Researcher: This site on a BTB domain-containing protein from Papaver nudicaule mixes hydrophobic side chains with lysines and arginines, across helices and a C-terminal tail. How can a minibinder cover the greasy parts while accommodating the charges?

The target sequence is: MEQREGWIGFHSDLEGAFREELYSDIAVKPGCGPPIRAHKFMLATRSEILCKAAPEESISLPEFDHEELETFLEFLYRGDLAREQFEKHFCSLLIAADKYEIPHLQKFSEQQLLRMLNPSNALSILEISDIVLNETLRNAALKLIVLQYKEIVLTASFEEFAKQKPQLVVQITKAALTYASMKRII

The starting binder, of 92 residues, is: MSEIDEALREFFREYRRFEGGGGAEYFLYNGNLYLFINGAFYVFPDLEDANEDEIEEIIFYAYILADDDDDDDDEDDLRRLLRKLRRYLRSQ

A model of the two together, with the target as the first chain:
Amino acid sequence: MEQREGWIGFHSDLEGAFREELYSDIAVKPGCGPPIRAHKFMLATRSEILCKAAPEESISLPEFDHEELETFLEFLYRGDLAREQFEKHFCSLLIAADKYEIPHLQKFSEQQLLRMLNPSNALSILEISDIVLNETLRNAALKLIVLQYKEIVLTASFEEFAKQKPQLVVQITKAALTYASMKRII
Amino acid sequence: MSEIDEALREFFREYRRFEGGGGAEYFLYNGNLYLFINGAFYVFPDLEDANEDEIEEIIFYAYILADDDDDDDDEDDLRRLLRKLRRYLRSQ
């Protein structure tokens, strides 16, 4: 019982130190917007790649805008994100998890995306799964796209997707043809 | 060895069996490709001329698209499934 309260208080104190910049020792620079103060120890324990930046007084993460960077750093301190925060930034978070080799963010992102998967985001999830080479997300997205084929491919979003990612359209097409040919005989 | 294992072994003794990607078991019979995925059998017709690469591609997508796991530990249900499959194959 008191274990849960102590656990919550411990995480809140760490997040509070981030927000109040208590004993911060590094500036993290986004691609646009002001830098965010952070703690080298927190970056280094979460990512060996970020650990190599520890001797410097600043580090540039130009792939993020300021809000994305704040969300990314918040995860590194908290180990969790609200669903709405994650949903808003899932592409940049999963790309960063792959780029900076952050296993906890990789697993968290995969689990959240599987739970969020629906016809309106299936093409985006397929796209990000291809970028980060995540087979679990690819398979789940492909299956949903085939099962909801009319709803997804008869949209302007699909036309734009096809211009940008023709190889994924080949995969979708092959999956759809396989599905049309397979017959369960129990 | 369990009765279920023996029935499966006896059934597959009569058919060519290839292990495909993803752990799916399959065989070719009378020009059709038969797949066993997640406790169910699936058939793809008219594949007697398919090469190994074409079969592996079909298995790849079929594994993704197959129904969810049907965890059937009931020996009677499995024995019933094997009998249905045997009748189906003999009628082809």

Modeller: The binder's third strand pairs with the tail, and its second helix lies against the target's helices. All structures and outcomes here are computed predictions, not measurements. Each variant carries substitutions in the binder and is compared with the baseline, the best design so far.

Researcher: What do Ala62Glu and Tyr88Phe do? The alanine, in the second helix, touches target Met182; the tyrosine, in the third, touches target Ile185.

Modeller: The variant ranks far lower, with no reliable pose. A carboxylate crowded against methionine may be responsible, though neither substitution is isolated.

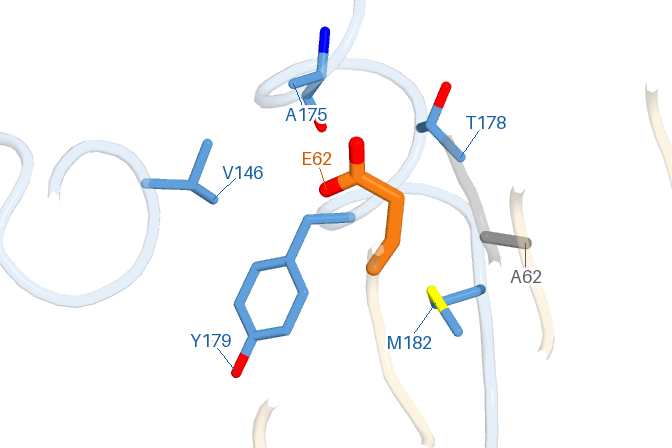
Ala62Glu overlaid on the baseline pose near target Thr178 and Met182, with the old side chain gray, the new one orange and target residues blue. Throughout, dashed lines are the polar contacts of just the one model drawn; the text follows the consensus of the predictions, so the two can differ.

Researcher: And Leu65Phe with Asp67Ser? The helical leucine sits among target Lys143, Val146, Ala175, Thr178 and Tyr179, while the loop aspartate forms a salt bridge with target Arg184.

Modeller: The ranking hardly moves. Phenylalanine trades target Thr178 for Met182. Salt bridges to target Arg184 and Lys143 disappear, perhaps offset by a new backbone hydrogen bond to target Ile186.

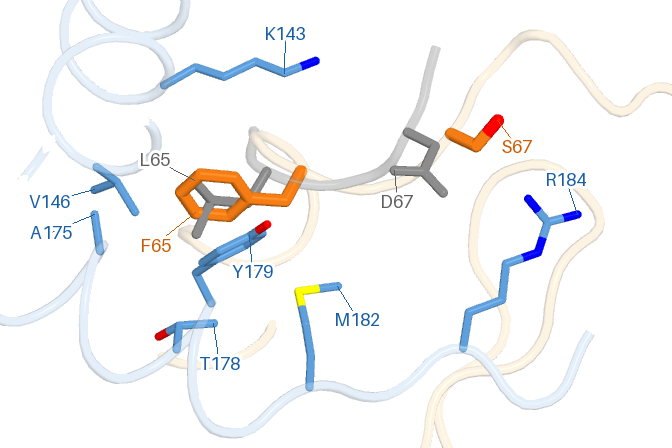
Leu65Phe and Asp67Ser with target Val146, Tyr179, Met182 and Arg184.

Researcher: What if Leu65Met accompanies Asp67Ser at those same contacts?

Modeller: It also ranks about level. Methionine reaches target Leu147 but leaves Ala175 and Thr178, and the same salt bridges go. This patch seems to accept various hydrophobic shapes.

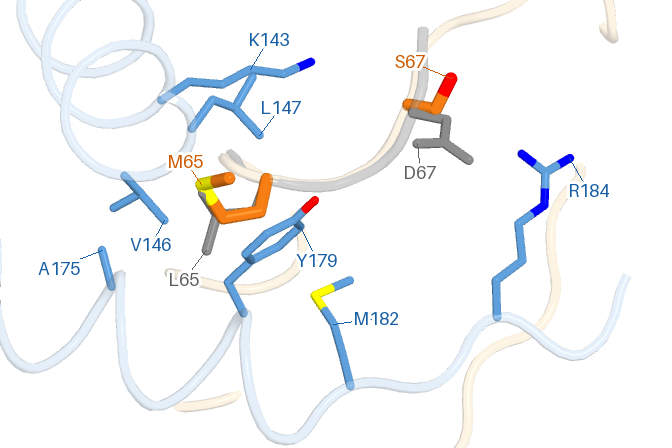
Leu65Met and Asp67Ser with target Lys143, Leu147 and Arg184.

Researcher: How about Leu65Phe with Ala66Val, where the loop alanine's backbone hydrogen-bonds to target Lys143?

Modeller: Essentially unchanged. Phenylalanine sits as before and valine grazes target Met182. Target Lys143 loses that hydrogen bond and its salt bridge, suggesting neither is essential.

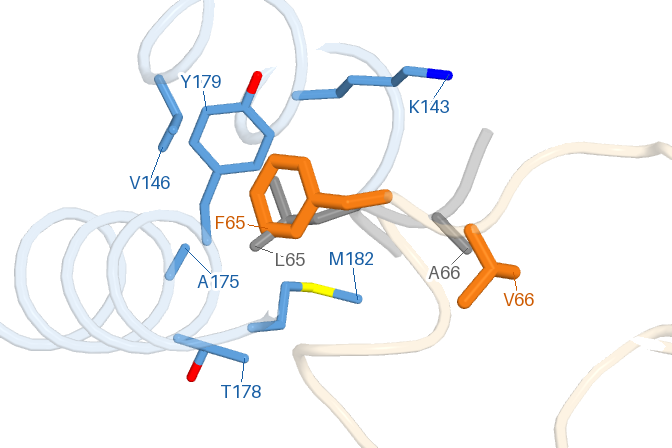
Leu65Phe and Ala66Val beside target Lys143, Tyr179 and Met182.

Researcher: Consider Tyr61Trp and Ala62Pro. The helical tyrosine lies against target Lys174, Ala175 and Thr178, the alanine against target Met182.

Modeller: That pair ranks far lower and cannot be placed confidently. Proline lacks the amide hydrogen a helix uses, so it may distort this one; tryptophan's bulk could also contribute.

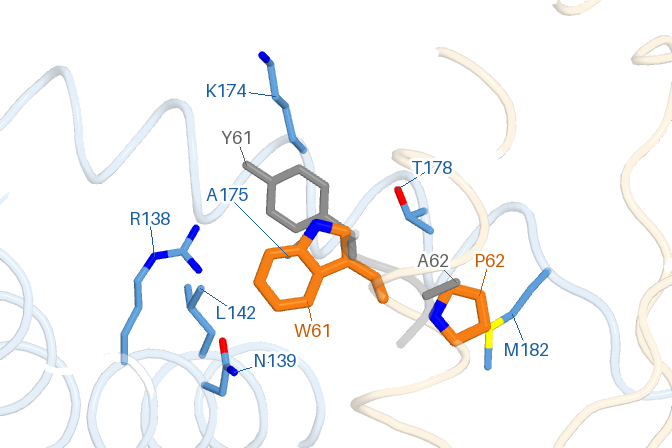
Tyr61Trp and Ala62Pro near target Lys174, Thr178 and Met182.

Researcher: What about Ala40Gly and Leu81Asp? The strand alanine touches target Arg184; the third-helix leucine has no persistent target contact.

Modeller: The rank stays about the same. Glycine only brushes the tail, while aspartate meets target Ile186. A backbone bond from binder Phe41 to that isoleucine may balance a lost salt bridge to target Lys143.

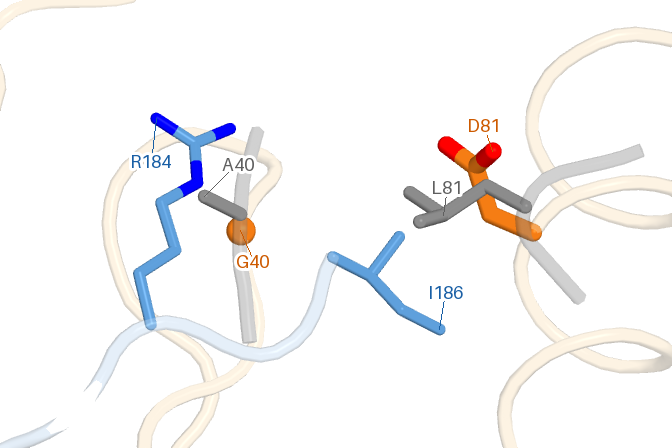
Ala40Gly and Leu81Asp with target Arg184 and Ile186.

Researcher: And Tyr42Phe with Ile64Glu? The strand tyrosine rests on target Met182 and Arg184, the helical isoleucine on target Asn139 and Leu142.

Modeller: They rank far lower, leaving the pose uncertain. Placing a charge against the target leucine is a plausible cost, but the missing hydroxyl may matter too.

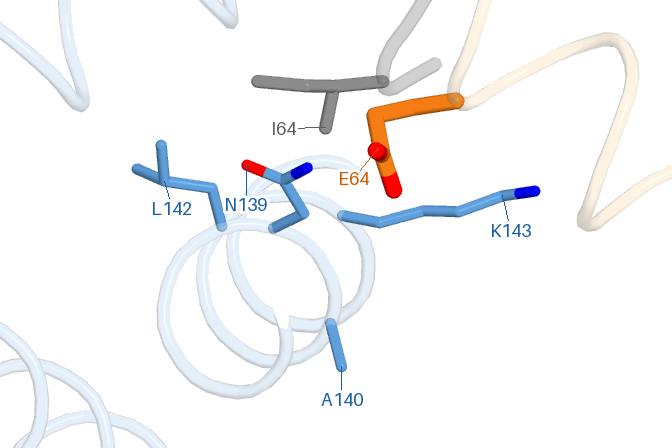
Ile64Glu overlaid on the baseline pose near target Asn139 and Leu142.

Researcher: Take Phe41Trp and Ala66Met. The strand phenylalanine meets target Ile185 through both side chain and backbone; the alanine bonds to target Lys143.

Modeller: This variant ranks lower. Those interactions survive and others appear along the tail, so the contacts don't explain the drop.

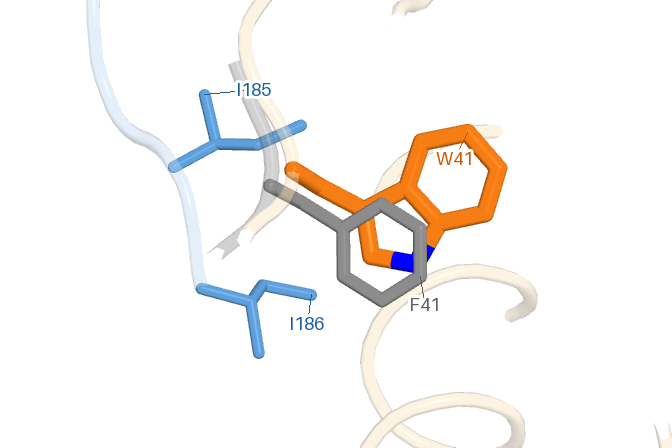
Phe41Trp beside target Ile185 and Ile186.

Researcher: What of Phe41Met with Tyr61Gln, replacing the rings on target Ile185 and on target Lys174, Ala175 and Thr178?

Modeller: It too ranks lower. Methionine adds packing and a backbone bond with target Ile186, and glutamine keeps the tyrosine's neighbours. However, binder Phe60 leaves target Arg138, and salt bridges to target Lys174 and Lys143 vanish. Possibly the helix seats less well without the tyrosine.

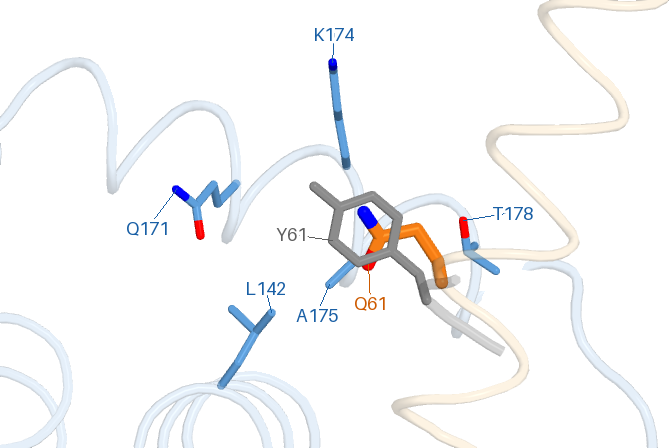
Tyr61Gln with target Lys174, Ala175 and Thr178.

Researcher: Suppose Tyr42Met and Tyr61Leu replace the tyrosines facing the target's tail and helix, respectively.

Modeller: The result ranks far lower, without a dependable pose. Broad aromatic faces may provide packing that these replacements cannot, though the two effects are inseparable here.

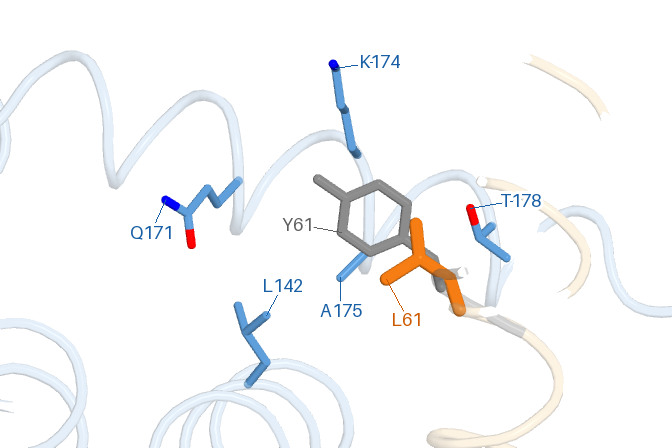
Tyr61Leu near target Leu142, Lys174 and Thr178.

Researcher: How do Val43Glu and Phe44Ile fare? In the strand, valine touches target Lys183 and Ile185, pairing backbones with the lysine. Phenylalanine contacts target Thr178, Ser181 and Met182.

Modeller: They rank higher, and both enter the baseline. Glutamate keeps the backbone bond and target Ile185, while isoleucine touches only target Met182. Binder Leu65 leaves target Thr178, but target Ile186 gains a backbone bond from binder Phe41 and packing from binder Leu85. Glutamate may suit the positive tail, although no salt bridge to it appears, and beta-branched isoleucine may favor the strand. Either could be responsible.

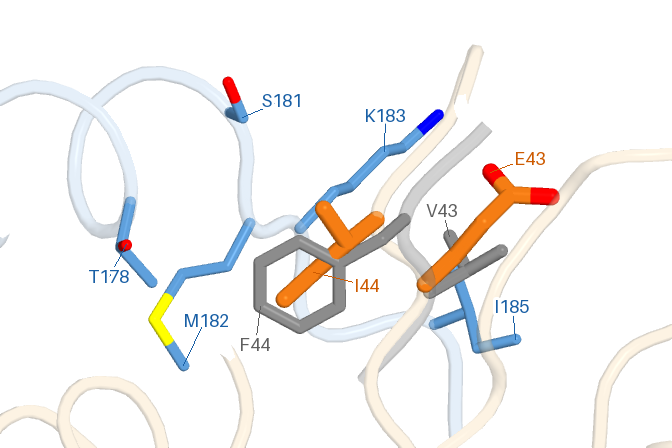
Val43Glu and Phe44Ile with target Met182, Lys183 and Ile185.

Researcher: From that baseline, what about Phe41Trp and Lys84Val? The phenylalanine now engages target Ile185 and Ile186, and the third-helix lysine touches the latter.

Modeller: The combination ranks lower. Tryptophan retains only target Ile185, valine makes no lasting contact, and binder Leu85 and Tyr88 lose the tail. Its tip seems less well enclosed.

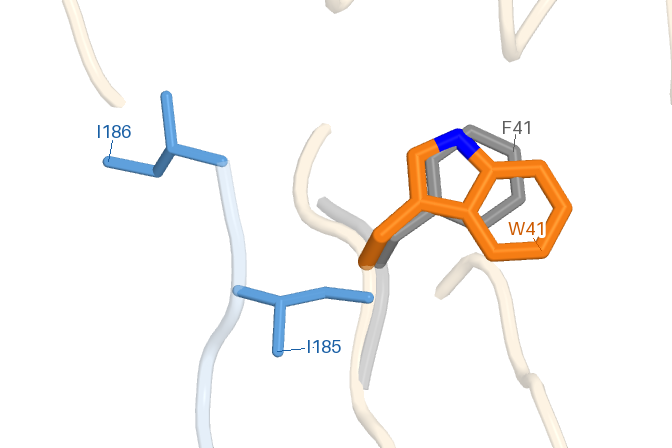
Phe41Trp with target Ile185 and Ile186.

Researcher: And Tyr42Phe with Asp67Val? The tyrosine covers target Met182 and Arg184, and the aspartate pairs with that arginine.

Modeller: These rank lower as well. Phenylalanine keeps the packing, and valine's backbone bonds to target Lys143 in place of binder Ala66. The loop's salt bridges and the contact with target Arg138 are lost. Since serine is tolerated at binder position 67, valine itself or the missing hydroxyl seems a likelier cause than lost charge.

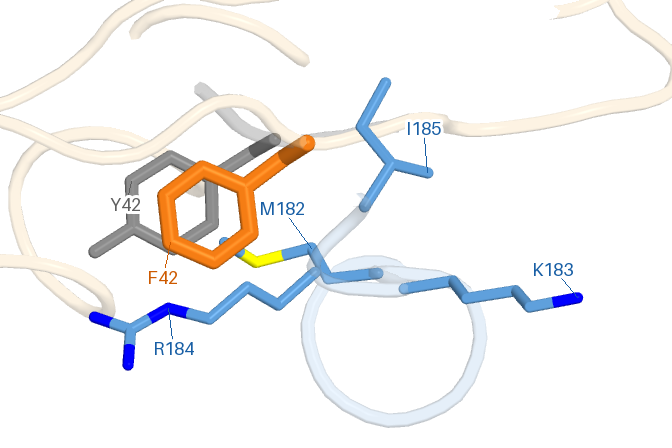
Tyr42Phe beside target Met182 and Arg184.

Researcher: What happens with Arg16Tyr and Ala40Gly? The first-helix arginine has no regular target contact, and the alanine touches target Arg184.

Modeller: The variant ranks higher and becomes the baseline. The new tyrosine makes no stable contact, and glycine skims target Arg184 and Ile186. Binder Tyr42 gains target Lys183, while binder Phe41 stops packing against target Ile185. Glycine might let the strand adjust, but its earlier pairing is neutral, so the cause remains unclear.

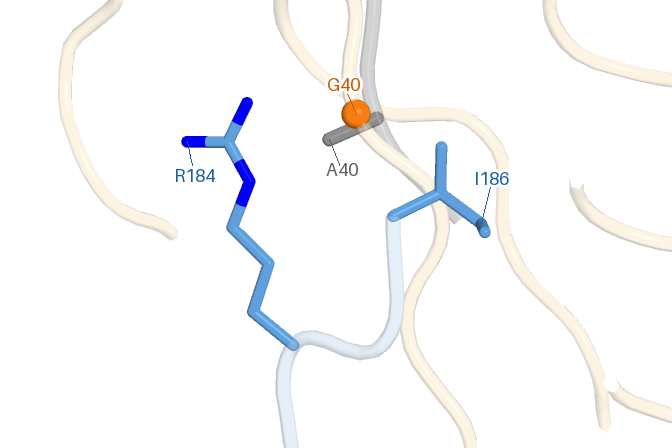
Ala40Gly near target Arg184 and Ile186.

Researcher: How about Tyr42Lys and Pro45Lys? The tyrosine now spans target Met182, Lys183 and Arg184; the loop proline touches target Ser181.

Modeller: They rank far lower, and no trustworthy pose emerges. The positive tail may repel the lysines, and losing the ring or proline's rigidity could add to that.

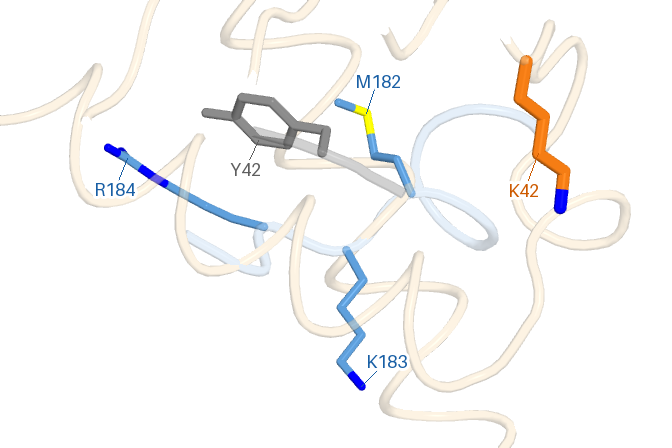
Tyr42Lys overlaid on the baseline pose beside target Met182, Lys183 and Arg184.

Researcher: And Ile4Arg with Phe41Leu? The first-helix isoleucine lacks a consistent target contact; the phenylalanine leans on target Ile186 and pairs backbones with it and target Ile185.

Modeller: This ranks lower. Arginine makes no steady contact, while leucine keeps the backbone bonds and touches both target isoleucines. Binder Leu81 replaces Leu85 against target Ile186, and binder Tyr42 loses target Lys183. These small shifts offer no clear explanation.

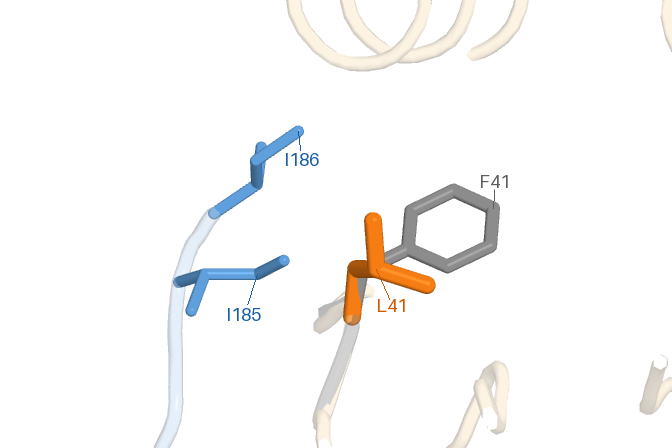
Phe41Leu with target Ile185 and Ile186.

Researcher: What do Ile44Arg and Ile64Leu do? Those isoleucines touch target Met182 and Asn139, respectively.

Modeller: The variant ranks far lower, its placement unresolved. Arginine plausibly suits neither the methionine nor the positive tail, though leucine's different branching could also matter.

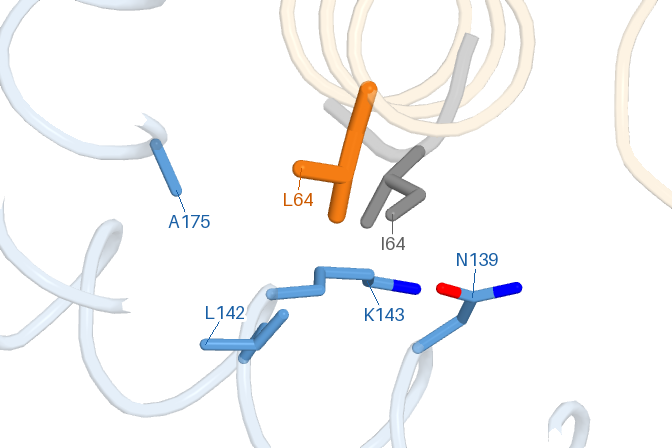
Ile64Leu near target Asn139, Leu142 and Lys143.

Researcher: Which design is best overall?

Modeller: The one carrying Arg16Tyr, Ala40Gly, Val43Glu and Phe44Ile. It ranks far higher than the start, with a confidently predicted interface.

Its sequence is: MSEIDEALREFFREYYRFEGGGGAEYFLYNGNLYLFINGGFYEIPDLEDANEDEIEEIIFYAYILADDDDDDDDEDDLRRLLRKLRRYLRSQ

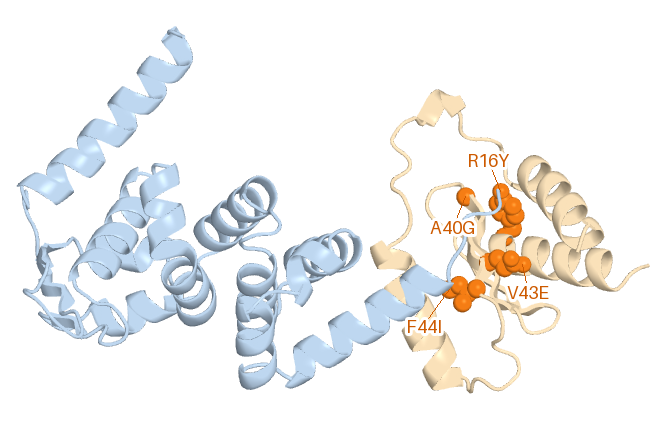
The final complex, with the target pale blue, the binder pale orange and side chains differing from the start as orange spheres.

Researcher: So what does this target want from a binder?

Modeller: The predictions favor a strand pairing with the target's tail through the backbones of binder positions 41 and 43. Along it they prefer Phe41, Tyr42, and Glu43 together with Ile44; Gly40 is favored in combination with Tyr16. Binder Tyr34, Lys84, Leu85 and Tyr88 surround the target's terminal isoleucines.

Against the target's helices and Met182, the favored binder keeps aromatic Tyr61, small Ala62 and hydrophobic Ile64, while position 65 accepts leucine, methionine or phenylalanine. Binder Glu57, Asp67 and Asp68 meet target Lys174, Arg184 and Lys143, respectively, although the aspartates' salt bridges appear dispensable.

The predictions argue against positive charges at binder positions 42, 44 and 45, glutamate or proline at 62, glutamate at 64, and replacing the rings at 41, 42 or 61. Because the substitutions come in pairs, each single-position preference remains an inference.